Designing an antibody Fv against UPF0102 protein C4546_03240

The target is UPF0102 protein C4546_03240 from the Parcubacteria group.

Target sequence: MFGRPISFCLGFSEINVGKTQIQGQRGEKLAAEYLQKQGLKIIAKNVRTPFGELDLVCKKGANWIFVEVKARNSKTFGNPEDALLGNKLGRLKQSIDWFVSTRNLSQAYQLDALLIENPEKAPKFLWLKNIS

Starting antibody: VH: QVQLQQSDAELVKPGASVKISCKASGYTFTRYAIHWVKQKPEQGLEWIGYIYFYNGITKYNEKFKGKATLTADKSSSTAYMQLNSLTSEDSAVYFCKMSGRDYWGQGTTLTVSS VL: DIVMTQSQKFMSTSLGNRVSVTCKASQNLPEFAAWFQQKPGQSPKTLIYSADTRASGVPDRFTGSGSGTDFTLTINNVQSEDLAEYFCQQTNGDVETFGGGTKLEIK

Predicted complex (target, then binder):
Amino acid sequence: MFGRPISFCLGFSEINVGKTQIQGQRGEKLAAEYLQKQGLKIIAKNVRTPFGELDLVCKKGANWIFVEVKARNSKTFGNPEDALLGNKLGRLKQSIDWFVSTRNLSQAYQLDALLIENPEKAPKFLWLKNIS
Amino acid sequence: QVQLQQSDAELVKPGASVKISCKASGYTFTRYAIHWVKQKPEQGLEWIGYIYFYNGITKYNEKFKGKATLTADKSSSTAYMQLNSLTSEDSAVYFCKMSGRDYWGQGTTLTVSS
Amino acid sequence: DIVMTQSQKFMSTSLGNRVSVTCKASQNLPEFAAWFQQKPGQSPKTLIYSADTRASGVPDRFTGSGSGTDFTLTINNVQSEDLAEYFCQQTNGDVETFGGGTKLEIK
């Protein structure tokens, strides 16, 4: 998707007329910049797998960190569980398991979520660690 | 502890086919890849491909497309590699390995002799 | 396809010395490199994965380093049991390529 053999991830809902897609693209750019400032190395972006897409593949030291990015143009984040993606968590774990096993990576990894409110002005970040 | 147990050495004639097995024991998780590697004397290691155990997705080194066929049986935790149209160039030790888990099978020696 | 080049086929050293085995990739690798040890008559053994992460049970005298196109396996305080061939590997995407190997001899 992004970086090495990744392609740009298109937005998911055309019914939401570009806003959701634009927020997704801007949110992922903001997420990468935010995480780099926090000391993470961005290894790959929007990686396609047979089970879905991985938004950001990161490394901090020897630790592999997979970050799912969620952006919205609403007020503050309320309940962090609303950001846990519901049924998508299972597909994320399947995608990660495929990624690490086909690339000879450590099976020890961390799955995080990064929530971004108001990505187009004064963005606020909530980084949820170990959501799986 | 996880072990990858491969089938016994094979002595076969040119033109034959062979099916090498790799059984994972001590491990019940199915979301992993089994990779196959060829080693001829003095030639180092050569990657053949992988099979993703969970759903049977395969990837092949272009050099081995048509030569090797990878399959898996989840119920027996066994991966298979079939080698077709054997020639003396196929004589080698073949290893399976479980990527990301630092486990290698013991190797299966294939001798293709006229 | 990515070519992994180990320019030295053979290296010779003495017990207690420090030795470095090098591997060069034909294009940038964002830390998808591994190192394997193979002793005569044995299966390969993973030493380092993800360029710098030591596999379980590997002595800390083995270290991996590098990024981009240049990767190094360093063996400190070489022991007699380190007599082996050492291979690098890359996994760009889901395709693997091995280096040609470096045989370490101990005088």

The site centers on a helix spanning Gln94 to Thr102, the following loop through Gln107, and nearby strand and loop residues. Numbering is sequential along each chain. Antibody residues are marked heavy or light, and all others are the target's. Every structure here, and every verdict on whether a mutation strengthens binding, comes from computation rather than measurement.

Problem: What do heavy N55D and light G93I do to the starting design?

Solution: Predicted affinity decreases, so the starting design remains the current lead. There, heavy Asn55 rests against Phe51 and the light Gly93 backbone hydrogen-bonds to Arg103. The variant cannot be placed reliably, so a charge beside an aromatic ring and crowding near Arg103 are only possible causes.

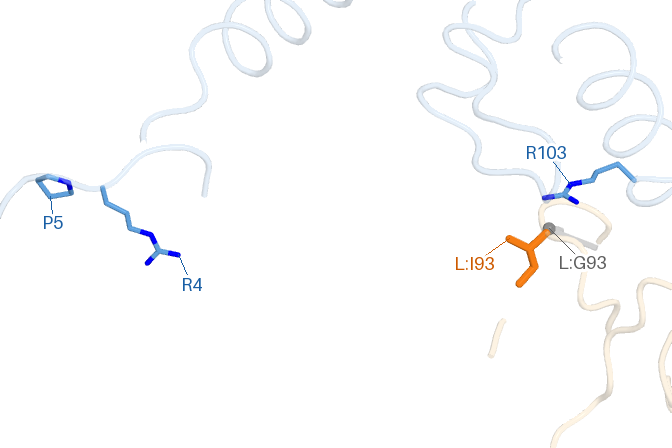
Light G93I is shown with Arg4, Pro5 and Arg103, the old side chain in gray, the new in orange and target residues in blue. In every panel, a dashed line is a polar contact in that particular model; the text goes by what most predictions agree on, which may be fewer bonds.

Problem: How does heavy Y50F fare alongside light T53N?

Solution: The calculation disfavors the pair, and it is dropped. Heavy Phe50 keeps the tyrosine's contact with Thr102 and adds Trp98, while light Asn53 sits closer to Ala62. However, light Gln89 and light Gly93 lose hydrogen bonds to Asn104 and Arg103, which may outweigh the added packing.

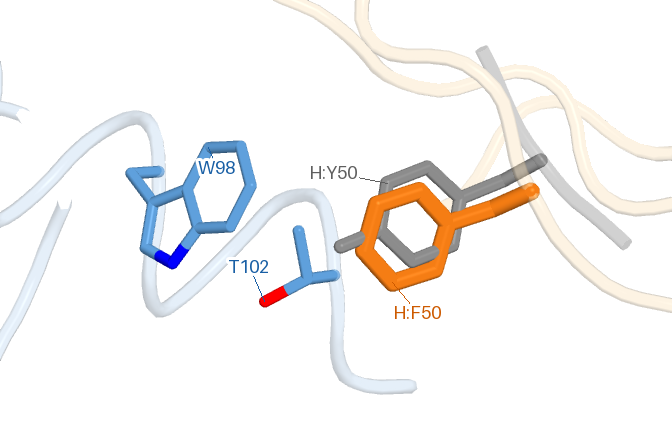
Heavy Y50F is shown with Trp98 and Thr102.

Problem: What happens with heavy S99N and light S50G?

Solution: They are expected to help, and this design becomes the current lead. Heavy Asn99 lies against Asn104, as the serine did. Light Gly50 gives up contact with Trp64 but keeps the backbone hydrogen bond to Lys59. Light Glu31 now reaches Ile43 and light Phe32 reaches Arg103, suggesting that the neighboring loop settles more snugly.

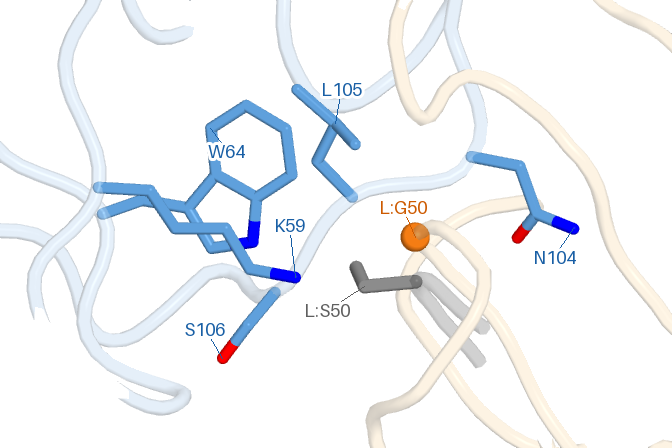
Light S50G is shown with Lys59, Trp64 and Asn104 to Ser106.

Problem: What follows from light T91D and light G93D?

Solution: Predicted affinity decreases sharply, and neither is kept. In the current lead, light Thr91 hydrogen-bonds with Arg103 and packs against it and Asn104, while light Gly93 just grazes Arg103. The variant has no dependable pose. Acids might seem to suit an arginine, but burying them near its backbone could be costly.

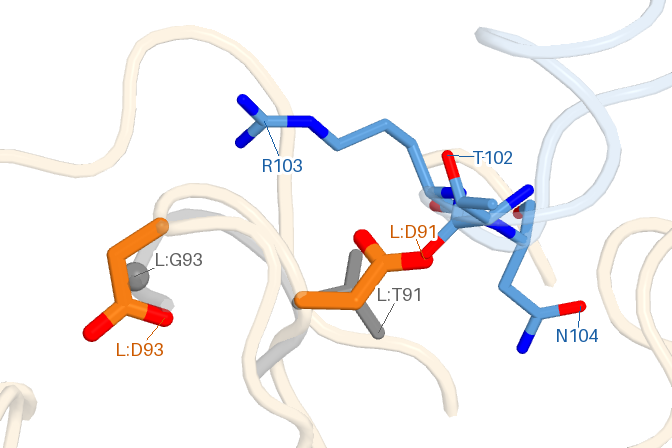
Light T91D and G93D, overlaid on the earlier pose, appear with Thr102, Arg103 and Asn104.

Problem: How do light T91S and light N92V compare?

Solution: This design is superior by the score and becomes the current lead. Light Ser91 retains the packing but hydrogen-bonds to the backbone of Asn104 instead of Arg103. Light Val92 loses the asparagine's backbone bond to Arg103, while heavy Asn99 gains contact there. Other polar contacts also vanish, so the gain has no clear explanation, though a smaller light residue 91 may fit the loop better.

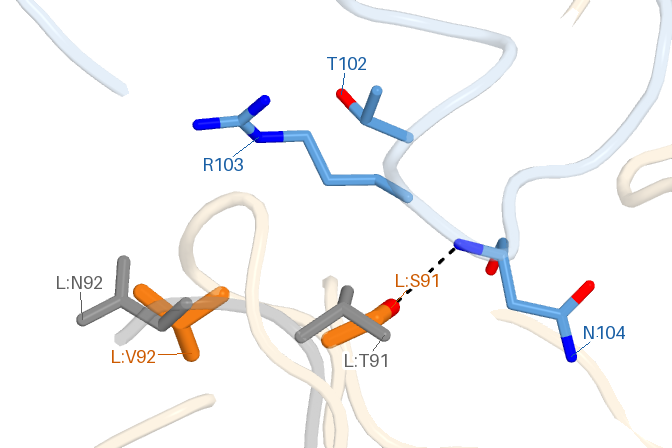
Light T91S and N92V are shown with Thr102, Arg103 and Asn104.

Problem: What is the effect of heavy Y32L, heavy R101N and light F32E?

Solution: They are expected to hurt badly, and the current lead stands. Light Glu32 forms a salt bridge with Arg103 but abandons Ile43, Trp64 and Phe99, which the phenylalanine covered. A charge probably cannot replace a ring on this hydrophobic patch. The heavy mutations also loosen contact with Ser101 and Gln107.

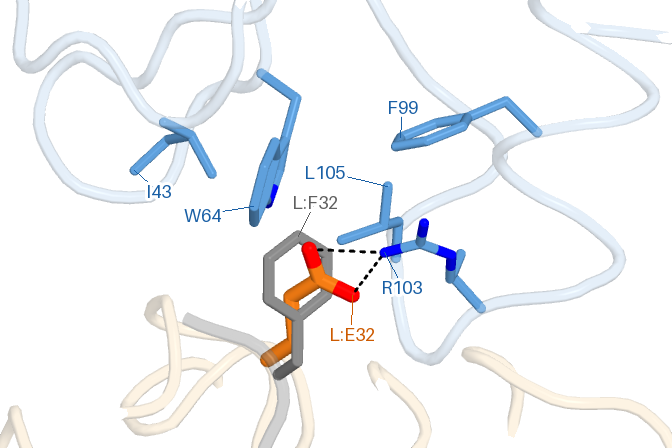
Light F32E is shown with Ile43, Trp64, Phe99, Arg103 and Leu105.

Problem: What comes of heavy Y50L with light V92I?

Solution: The pair is strongly disfavored by the calculation and is discarded. In the current lead, heavy Tyr50 hydrogen-bonds to Trp98 and rests on Thr102, whereas light Val92 has no consistent contact. Leucine cannot form that bond and is the likelier cause, although the variant's pose is too uncertain to tell.

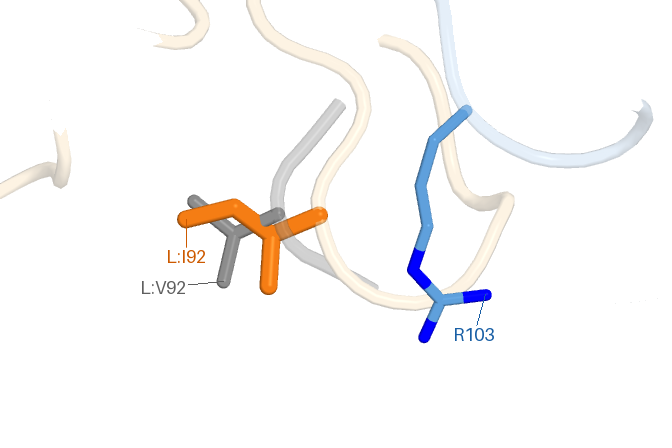
Light V92I, overlaid on the earlier pose, appears with Arg103.

Problem: What do heavy H35S and light Y49L change?

Solution: Predicted affinity is essentially unchanged, so the current lead stays. Heavy Ser35 loses the histidine's hold on Ser101 and Thr102, and light Leu49 keeps Asn104 and Ser106 but lets go of Leu105. New backbone hydrogen bonds, from heavy Ala33 to Ser101 and heavy Gly100 to Asn104, may compensate.

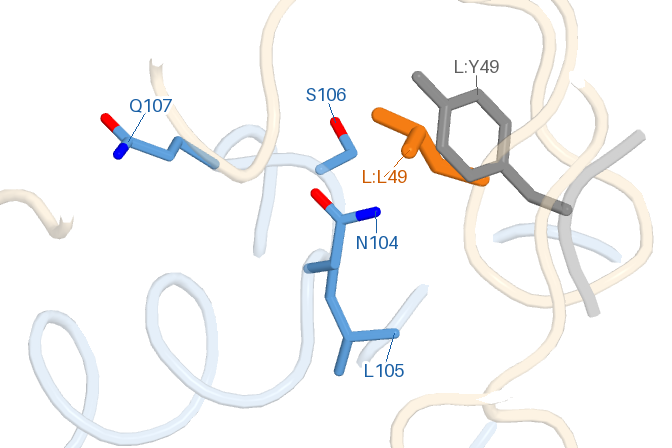
Light Y49L is shown with Asn104 to Gln107.

Problem: How does heavy Y50L fare with heavy Y52W?

Solution: The design is far inferior by the score and is set aside. Heavy Leu50 still touches Thr102, and heavy Trp52 spreads onto Asp97 and Ser101. Yet the hydrogen bonds the tyrosines made to Trp98 and its backbone are gone, suggesting that broader coverage does not replace well-placed hydroxyls.

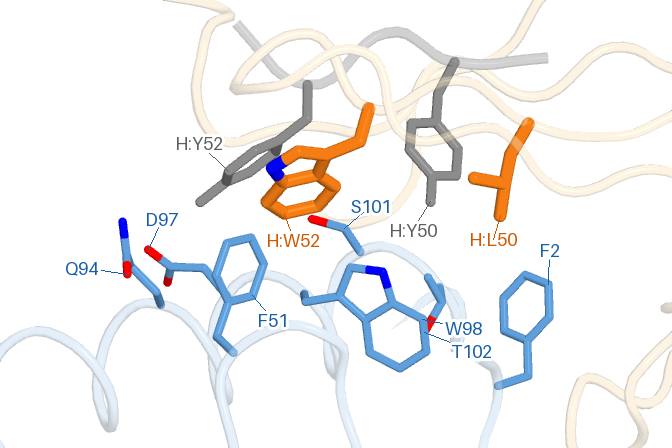
Heavy Y52W and Y50L are shown with Phe51, Asp97, Trp98, Ser101 and Thr102.

Problem: What results from heavy A33N and light G93S?

Solution: Predicted affinity decreases steeply, leaving the current lead in place. Heavy Asn33 trades the alanine's packing on Ser101 for a backbone hydrogen bond, and light Ser93 remains marginal, like the glycine. Heavy Tyr52 and heavy Tyr54 lose their bonds to Trp98 and Gln94, so the larger asparagine may nudge the heavy chain off the helix.

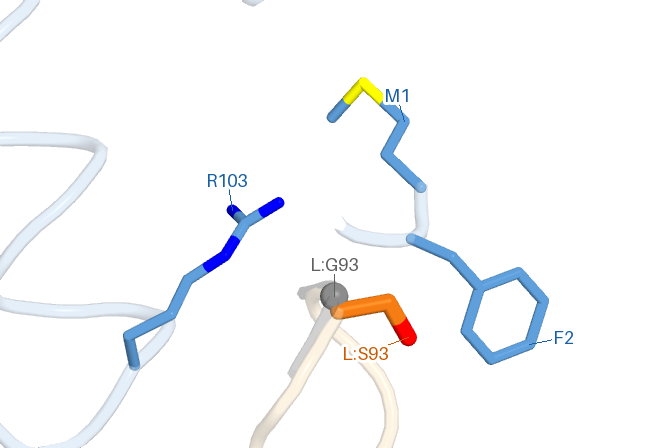
Light G93S is shown with Met1, Phe2 and Arg103.

Problem: What about heavy I57M, heavy G100T and light G50S?

Solution: The calculation favors them, and all carry forward into the current lead. Heavy Met57 keeps Pro50 and also reaches Trp98, plausibly through its longer, flexible side chain. Heavy Thr100 loses the glycine's backbone bond to Gln107, and the restored light Ser50 only brushes Lys59 and Trp64. Methionine is an appealing explanation, but its contribution is not isolated.

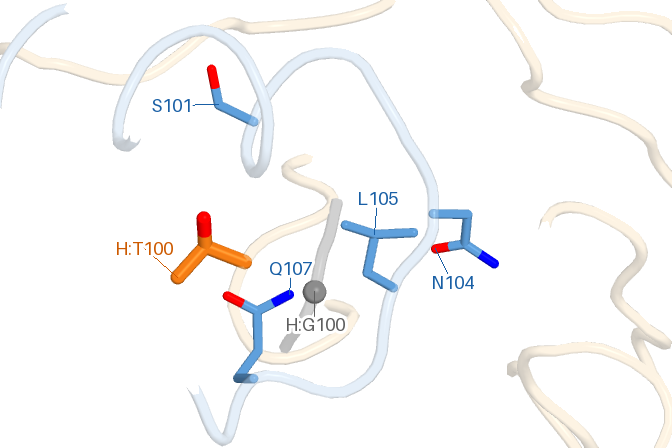
Heavy G100T is shown with Ser101, Asn104, Leu105 and Gln107.

Problem: What do heavy Y50G and heavy R101Y bring?

Solution: They are expected to hurt greatly and are not retained. No trustworthy pose emerges. Heavy Arg101 was only skimming Gln107, whereas glycine removes the whole heavy Tyr50 side chain that met Trp98 and Thr102, probably the greater loss.

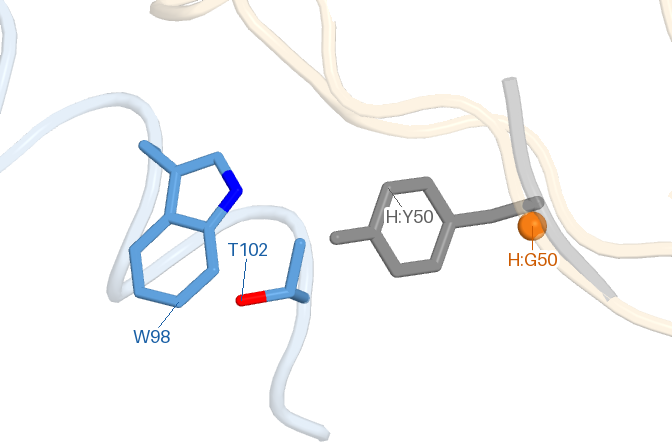
Heavy Y50G, overlaid on the earlier pose, appears with Trp98 and Thr102.

Problem: How do light F32I, light Q89A and light G93Q perform?

Solution: This design is inferior by the score, so the current lead holds. Light Ile32 keeps Trp64, Arg103 and Leu105 but misses Ile43 and Phe99. Light Ala89 drops a faint contact with Asn104, and light Gln93 lacks the glycine's backbone bond to Arg103. Hydrophobicity alone seems insufficient at light position 32.

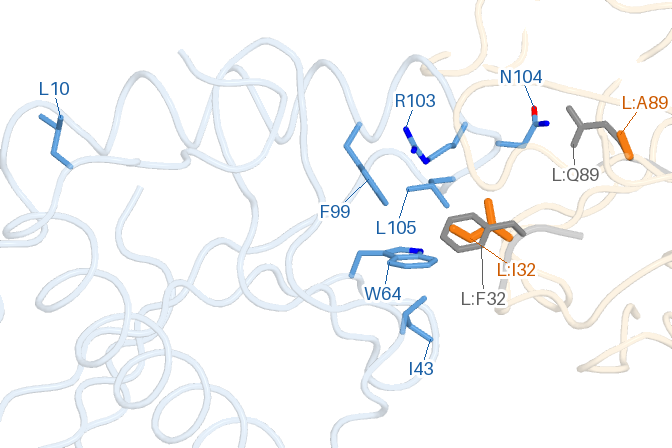
Light F32I and Q89A are shown with Ile43, Trp64, Phe99 and Arg103 to Leu105.

Problem: What happens with heavy N99E, light F32M and light Y49F?

Solution: The calculation strongly disfavors them, and none is kept. Heavy Glu99 loses the asparagine's hydrogen bonds to the Ser101 and Arg103 backbone, perhaps because a carboxylate cannot donate to carbonyls. Light Met32 retains only Trp64 and Phe99, and light Phe49 only Ser106, so several losses may add up.

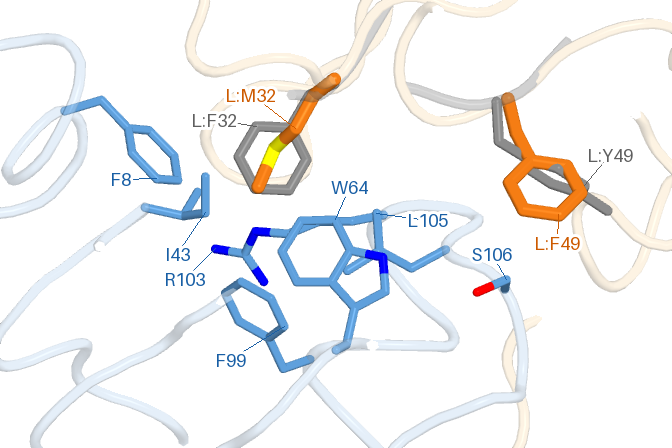
Light F32M and Y49F are shown with Ile43, Trp64, Phe99, Arg103, Leu105 and Ser106.

The best design overall carries heavy I57M, S99N and G100T with light T91S and N92V. Its modelled interface is confident, and its predicted affinity is far above the start's.

Final sequence: VH: QVQLQQSDAELVKPGASVKISCKASGYTFTRYAIHWVKQKPEQGLEWIGYIYFYNGMTKYNEKFKGKATLTADKSSSTAYMQLNSLTSEDSAVYFCKMNTRDYWGQGTTLTVSS VL: DIVMTQSQKFMSTSLGNRVSVTCKASQNLPEFAAWFQQKPGQSPKTLIYSADTRASGVPDRFTGSGSGTDFTLTINNVQSEDLAEYFCQQSVGDVETFGGGTKLEIK

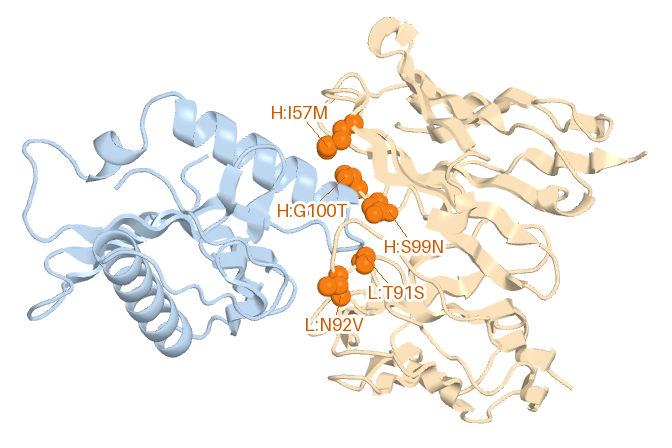
The final complex shows the target in pale blue, the antibody in pale orange and the changed side chains as orange spheres.

What does this target want? The predictions favor tyrosines at heavy 50, 52 and 54, packing and hydrogen-bonding along the helix, and phenylalanine at light 32 across Ile43, Trp64, Phe99 and Leu105. They favor neutral polar groups, heavy Asn99 and light Ser91, against the backbone from Ser101 to Asn104, with heavy Met57 reaching Trp98. Heavy Arg31 pairs with Asp97, and light Glu31 with Lys41 and Lys59, though neither was varied.

The predictions argue against replacing heavy Tyr50 or light Phe32, enlarging heavy Ala33 or light Gly93, and placing acids beside Arg103 and Asn104. Because mutations always came in groups, each single-position preference remains an inference.